# Nanobody edits against a Flavobacterium SMI1/KNR4 family protein

The target was an SMI1/KNR4 family protein from Flavobacterium.

Target sequence: MKKIEFRKIDFSYGSLSEEKIIYAYGLDYDSLNEKHKSLFQIAWQGWTVQEVQLIINESKNLTGKEIYDYVVPGTELTISVDKDYAYFFDWKTPQEEEDFKWTFNEFIDFMEAFKDFISKNRPTD

Starting nanobody, numbered sequentially: EVQLVESGGGLVQAGGSLRLSCVASGISISKKAMAWYRQPPGNERDWVATIATNMTEYADSVKGRFTVSRDNAKNTLYLQMNSLEPEDTATYYCWDVMFKIWGQGTLVTVSS

This is the structural model for those sequences.
Amino acid sequence: MKKIEFRKIDFSYGSLSEEKIIYAYGLDYDSLNEKHKSLFQIAWQGWTVQEVQLIINESKNLTGKEIYDYVVPGTELTISVDKDYAYFFDWKTPQEEEDFKWTFNEFIDFMEAFKDFISKNRPTD
Amino acid sequence: EVQLVESGGGLVQAGGSLRLSCVASGISISKKAMAWYRQPPGNERDWVATIATNMTEYADSVKGRFTVSRDNAKNTLYLQMNSLEPEDTATYYCWDVMFKIWGQGTLVTVSS
């Protein structure tokens, strides 16, 4: 019933500076279910429209048997994309299979929606 | 068939340098995330470094001394190891995060 929802997340818990709030862009954890466990790690303060668009472009430019890997910085989440699927891994544990996969079009739709969320919620400089 | 083959290990004195190679076949590594791990004798494998198109990261214990790189034309991953210490003694493995495969490893022994 719940849809995956995006969230601007306060990452200030470890900050010693009272004057700075650290935000990350990721998912509403209450909207996730157990089959998407690796997505908990998508939250990252460095997400921009440009970074998400780069992933979309690299994915759409794949030919043949090429695989594009994106590692979410500071996390153990790796997204591997081929022409048919996007595969989600938690590389910290030497697992023998992906946590889950989406069809290529499902992945692109997700990334476009995430990009739109970032565009609306990240302050412009 | 995807294969990873490490080479370049050997015996070296503390303070010395080695360059390890990992030749991949069956996949192109140019857009992939690749990693180096090491397994000291009698211990678990430890992460050393990761390279992807968007990032390069190092374990704190090797930062500033080790450099990961790749040559896409040769489909080869490198680990340049400088200022080697006896604690760097281990079997070094390259790793493909998607296929979760290891090569056979290359032994590095650093003597004092």

All structures, and all judgments of whether an edit strengthened, weakened or preserved binding, were computed rather than measured.

## CDR1, CDR2 and the target strand around D69

The first mutant, N54->T + M55->G, altered CDR2, where N54 lay against target Y70 and hydrogen-bonded to the backbone of target V71, which M55 also touched. With these edits, the target was predicted to be engaged far worse than by the parent sequence, here the starting nanobody. No reliable complex emerged, perhaps because both replacements shortened the loop's reach.

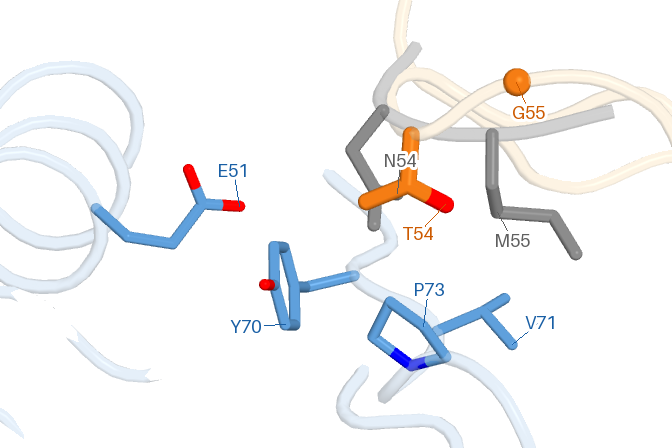
N54->T + M55->G near target Y70 and V71, with old side chains gray, new ones orange and target residues blue. Throughout, dashed lines are the polar contacts of just the one model drawn; the text goes by what most predictions agree on, which may be fewer bonds.

In A52->Y + T53->I, the binder's A52 had only grazed target V71, and T53 target Y68 and D69. The mutation severely compromised predicted affinity. The model found no convincing pose; the added bulk may have crowded the target strand.

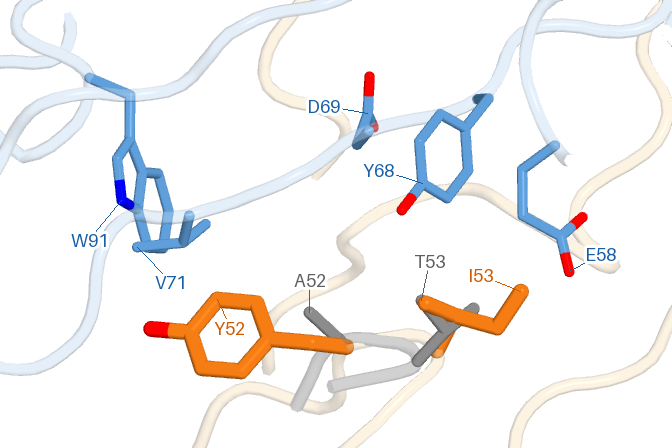
A52->Y + T53->I near target Y68, D69 and V71.

K31->N + M98->L changed both CDR1 and CDR3. K31 had formed salt bridges with target E58 and E66, leaned on Y68 and bonded backbone to backbone with D69, while M98 rested against target I67, S80, Y87 and F89. This mutant was expected to bind far less avidly than the parent sequence. Its placement was uncertain, and either the lost charge or leucine's branched shape could have been responsible.

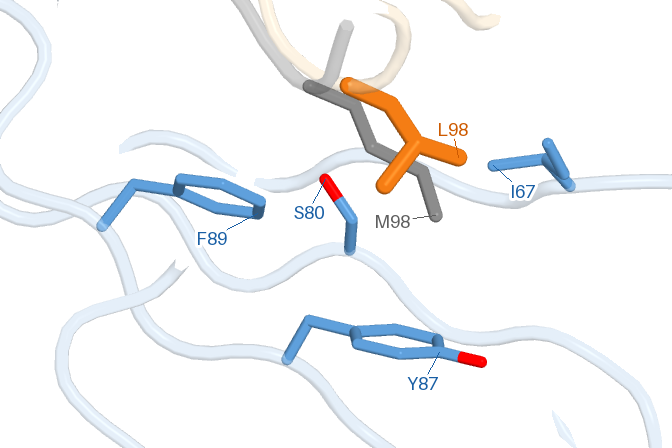
M98->L near target I67, S80, Y87 and F89.

K32->I + A33->Q + E57->D replaced a lysine salt-bridged to target D69, an alanine whose backbone bonded to D69, and a glutamate without a steady partner. Introduced together, the edits were neutral for predicted binding and were not kept. I32 touched target I67 and D69, Q33 reached target V71, T78 and W91, and D57 paired with target K92. These gains may have offset the lost salt bridges from binder positions 31 and 32 to target E66 and D69.

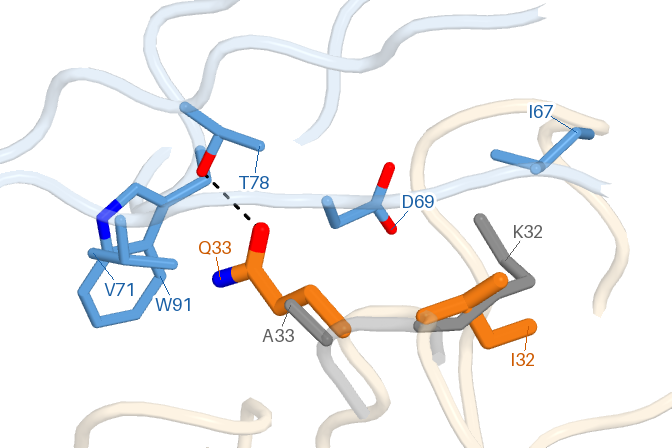
K32->I + A33->Q near target I67, D69, T78 and W91.

A33->V + N54->I put branched hydrophobic residues where the binder had hydrogen-bonded to target D69 and V71. The variant was predicted to bind far worse. No dependable pose was found. Isoleucine cannot offer asparagine's side-chain hydrogen bond, although valine may also have fitted poorly.

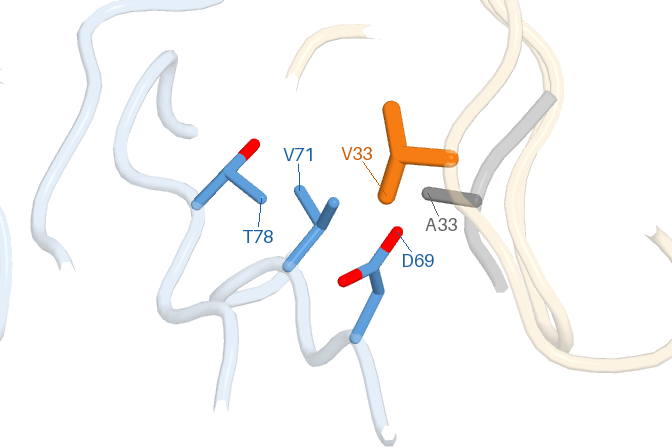
A33->V near target D69, V71 and T78.

Through M55->G alone, the binder gave up the side chain touching target V71, and its computed affinity fell sharply. The complex was again unresolved, so this edit sufficed to explain the first mutant's result. Glycine probably removed useful hydrophobic contact and loosened the loop.

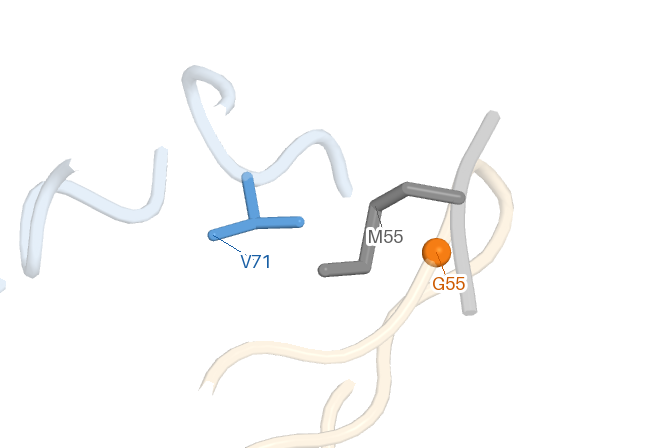
M55->G beside target V71.

## CDR3 and the surface around target F89 and W91

V97->K + M98->R put positive charges in CDR3, where V97 had touched target W91 and M98 had covered target I67, S80, Y87 and F89. With this pair, the target was predicted to be engaged better, and the mutant became the parent sequence. K97 lay along target F89 and hydrogen-bonded to D90 and T93. R98 kept target I67 and Y87, bonded to S80 and formed a salt bridge with D82. Long side chains with charged tips plausibly suited this mixed aromatic and acidic surface, though neither edit was tested alone.

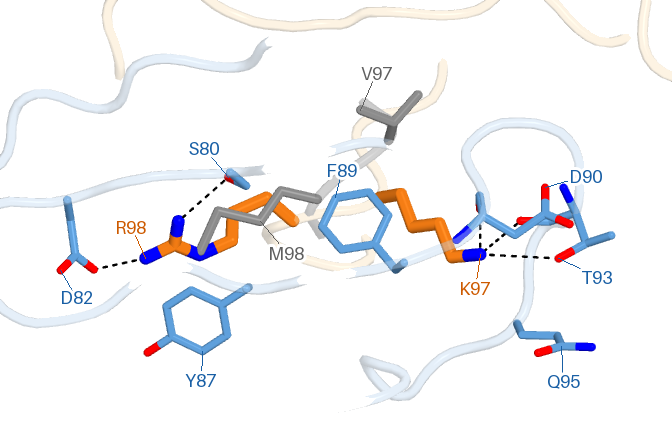
V97->K + M98->R near target S80, D82, F89, D90 and T93.

A33->L enlarged the small CDR1 residue beside target D69. The mutation boosted predicted affinity and was carried forward. Leucine preserved the backbone hydrogen bond and reached target W91, while binder I27 gained contact with target I67. Better filling of the space beside the strand was a likely reason, despite some contacts lost elsewhere.

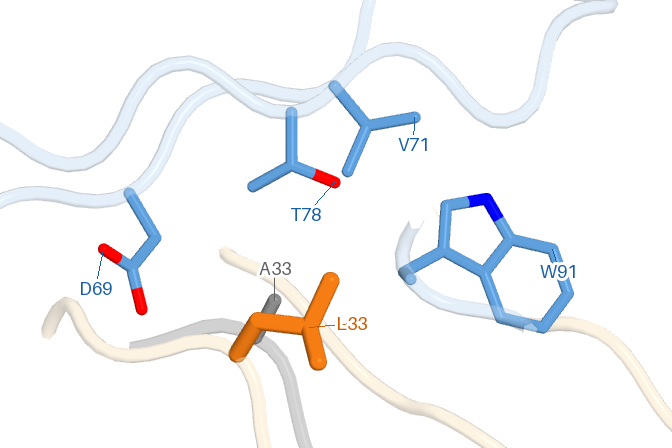
A33->L near target D69, V71, T78 and W91.

I27->T + T53->W + E57->D came next. I27 had touched target I67, T53 had met target Y68 and bonded to D69's backbone, and E57 lay against target W91. The mutant was expected to bind less avidly than the parent sequence. W53 added target L54 and D57 kept its partner, but T27 found none and binder K32 lost its salt bridge to target D69. The CDR1 losses may have outweighed the gain.

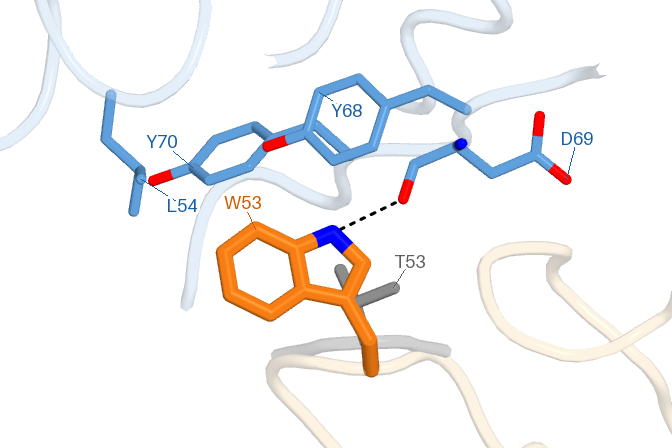
T53->W near target L54, Y68 and D69.

In M55->W + K97->L, the methionine had touched target V71 and W91, while the lysine had met target F89 and bonded to D90 and T93. The pair was a large setback for predicted binding. W55 retained only target W91, and L97 touched target T78 and F89 but could not supply lysine's hydrogen bonds. Either loss might have mattered.

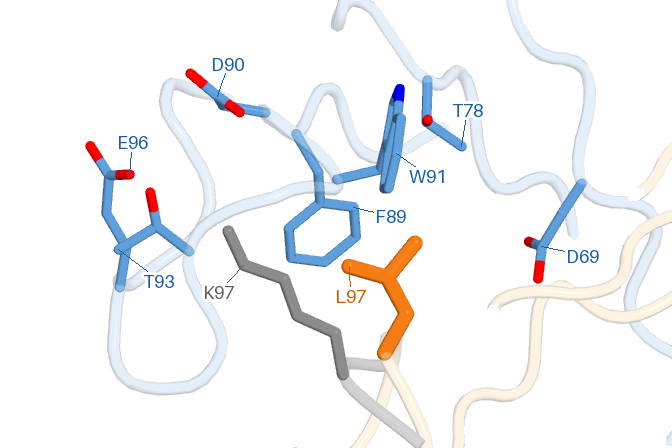
K97->L near target T78, F89, D90 and T93.

## The patch around target I67

I27->D charged the binder's hydrophobic contact with target I67. The variant was predicted to bind worse. D27 merely brushed target K65, and binder K32 again lost its salt bridge to target D69, suggesting that isoleucine helped to seat CDR1.

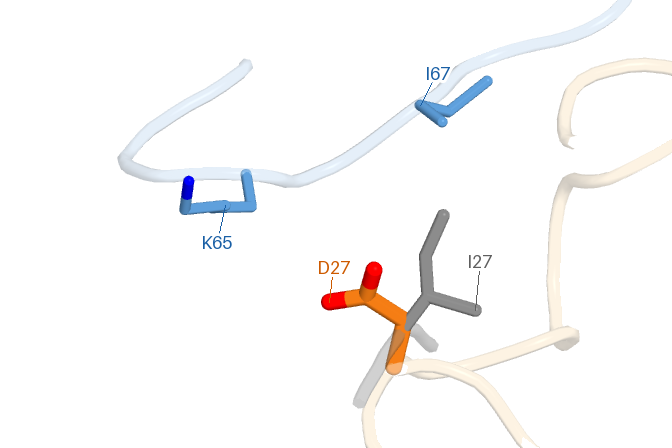
I27->D near target K65 and I67.

Through T53->V + K97->Y + R98->M, the binder lost the side chains that had bonded to target D69, D90, T93, S80 and D82, and its computed affinity fell steeply. No trustworthy pose remained. Removing both of these CDR3 charges was a plausible cause, though not an isolated one.

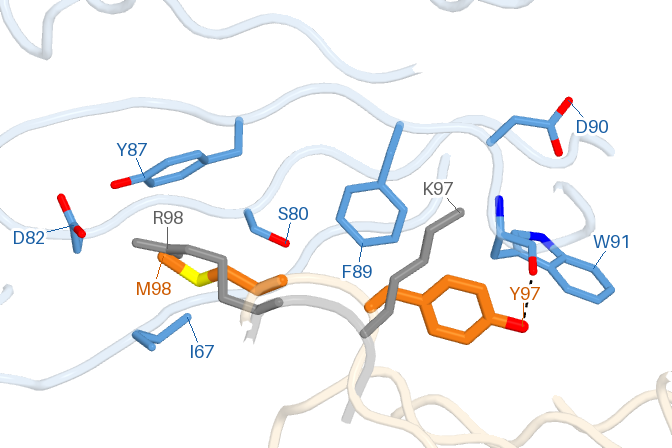
K97->Y + R98->M near target S80, D82, F89 and D90.

I27->N + L33->K replaced the hydrophobic partners of target I67 and W91. With these edits, the target was predicted to be engaged worse than by the parent sequence. N27 bonded to target K65's backbone and K33 to target T78, but both former hydrophobic contacts vanished, as did binder K32's salt bridge. The new hydrogen bonds apparently compensated poorly.

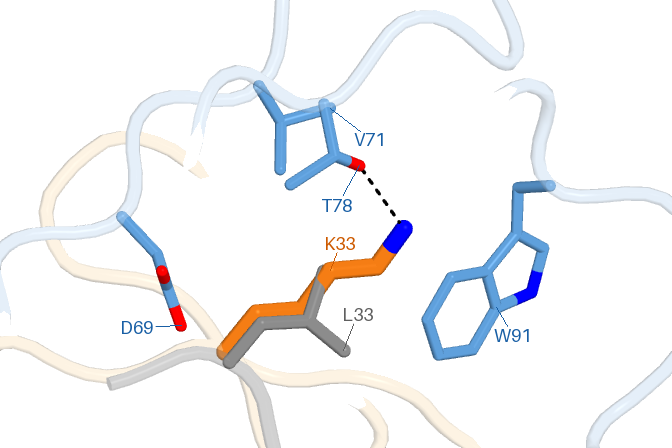
L33->K near target D69, V71, T78 and W91.

## Target Y68 and the loop around K92

T53->P changed the CDR2 residue touching target Y68 and bonding to D69's backbone. The mutation spared predicted affinity but was not adopted. Proline kept Y68 and lost the hydrogen bond, which therefore seemed dispensable. Binder I27 also left target I67, so that particular contact was apparently not essential.

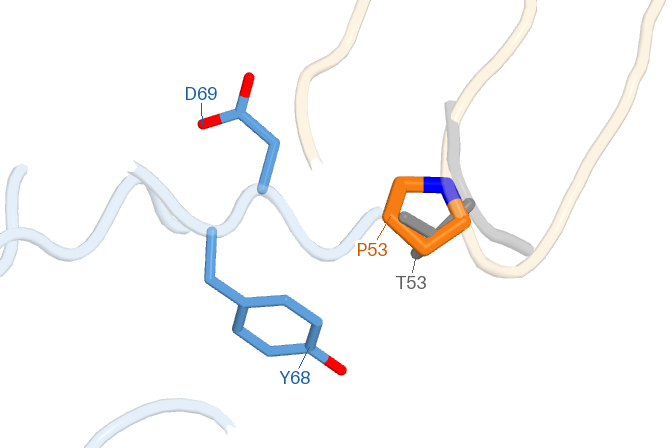
T53->P beside target Y68 and D69.

E57->D shortened the binder's acidic residue beside target W91. This mutant was expected to bind about as well as the parent sequence, which was retained. Aspartate preserved both charge and contact, suggesting that length mattered little here.

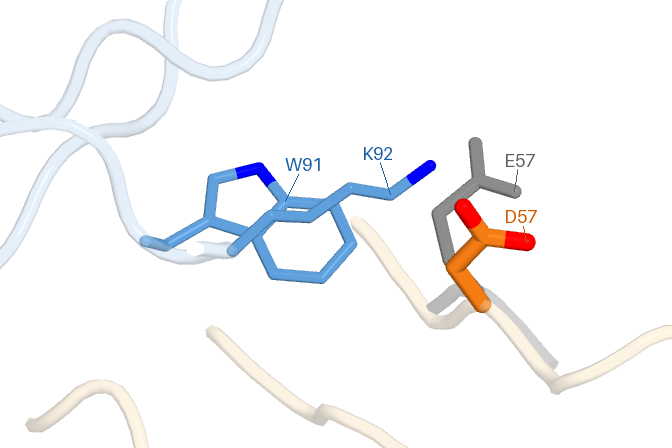
E57->D near target W91 and K92.

K31->E + L33->K reversed the charge paired with target E58 and replaced the leucine against target D69 and W91. The combination was a major setback for predicted binding. The model could not place this mutant reliably. Since K33 had earlier allowed a pose, repulsion between binder E31 and target E58 was the likelier cause.

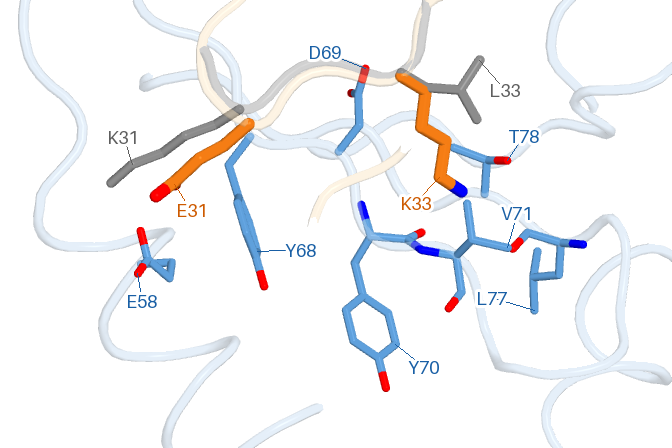
K31->E + L33->K near target E58, Y68 and D69, with the variant laid onto the earlier design's pose.

In M34->L + T53->P + K100->N, M34 had no steady partner, T53 met target Y68 and D69, and K100 formed a salt bridge with target E97. The variant was predicted to bind better and became the parent sequence. L34 remained out of contact, P53 kept target Y68, and N100 only skimmed target P94, Q95 and E96. Elsewhere, binder E57 paired with target K92, W95 reached target T93 and K97 reached target T78, while L33 left target W91. The edited residues' own contacts did not explain the gain; a shift in seating may have contributed.

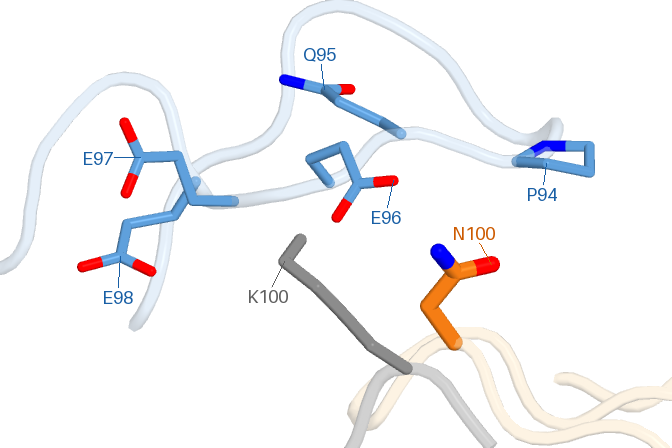
K100->N beside the target segment from P94 to E98.

L33->A + M55->L + K97->R changed the binder's contacts with target D69, V71 and, through lysine, T78, F89, K92 and the backbones of W91 and T93. With the binder so modified, its computed affinity fell. A33 kept target D69 and L55 added target P73, but R97 retained only target T78. Arginine's broader tip perhaps fitted poorly, although restoring alanine may also have cost binding.

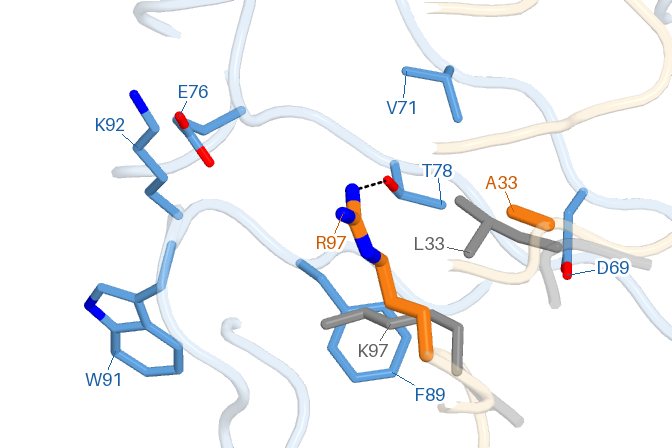
L33->A + K97->R near target D69, T78, F89 and W91.

## What the target wants from a binder

The best design carried A33->L + M34->L + T53->P + V97->K + M98->R + K100->N. It was predicted to bind far better than the starting nanobody, with a confidently modelled interface.

Final sequence: EVQLVESGGGLVQAGGSLRLSCVASGISISKKLLAWYRQPPGNERDWVATIAPNMTEYADSVKGRFTVSRDNAKNTLYLQMNSLEPEDTATYYCWDKRFNIWGQGTLVTVSS

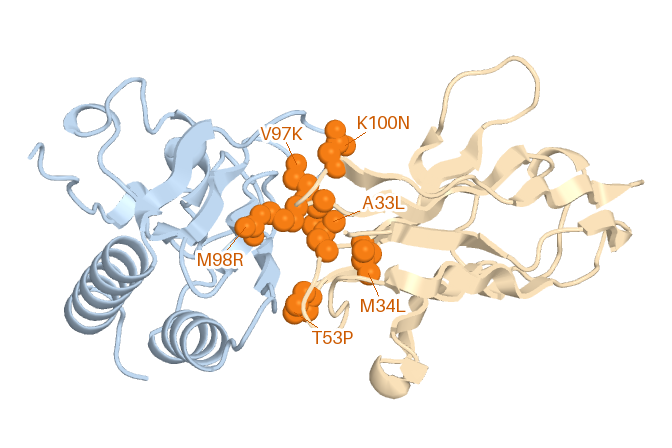
The final complex, with the target pale blue, the binder pale orange and side chains differing from the start as orange spheres.

The predictions favored a binder that gripped the target strand from Y68 to V71: K31 beside target E58, K32 and L33 beside target D69, and N54 and M55 against target Y70 and V71. In CDR3, they favored K97 reaching the backbone of the target loop near T93, together with R98 pairing with target D82. Hydrophobic support came from binder F99 against target I67, and Y37, W95 and W102 against target P94. Binder position 53 tolerated threonine or proline, and position 57 either acidic residue.

The clearest edits to avoid, each predicted to weaken binding alone, were glycine at binder position 55 and aspartate at 27. Mutants replacing the binder's K31, N54 or K97 also fared poorly, though always with other edits present.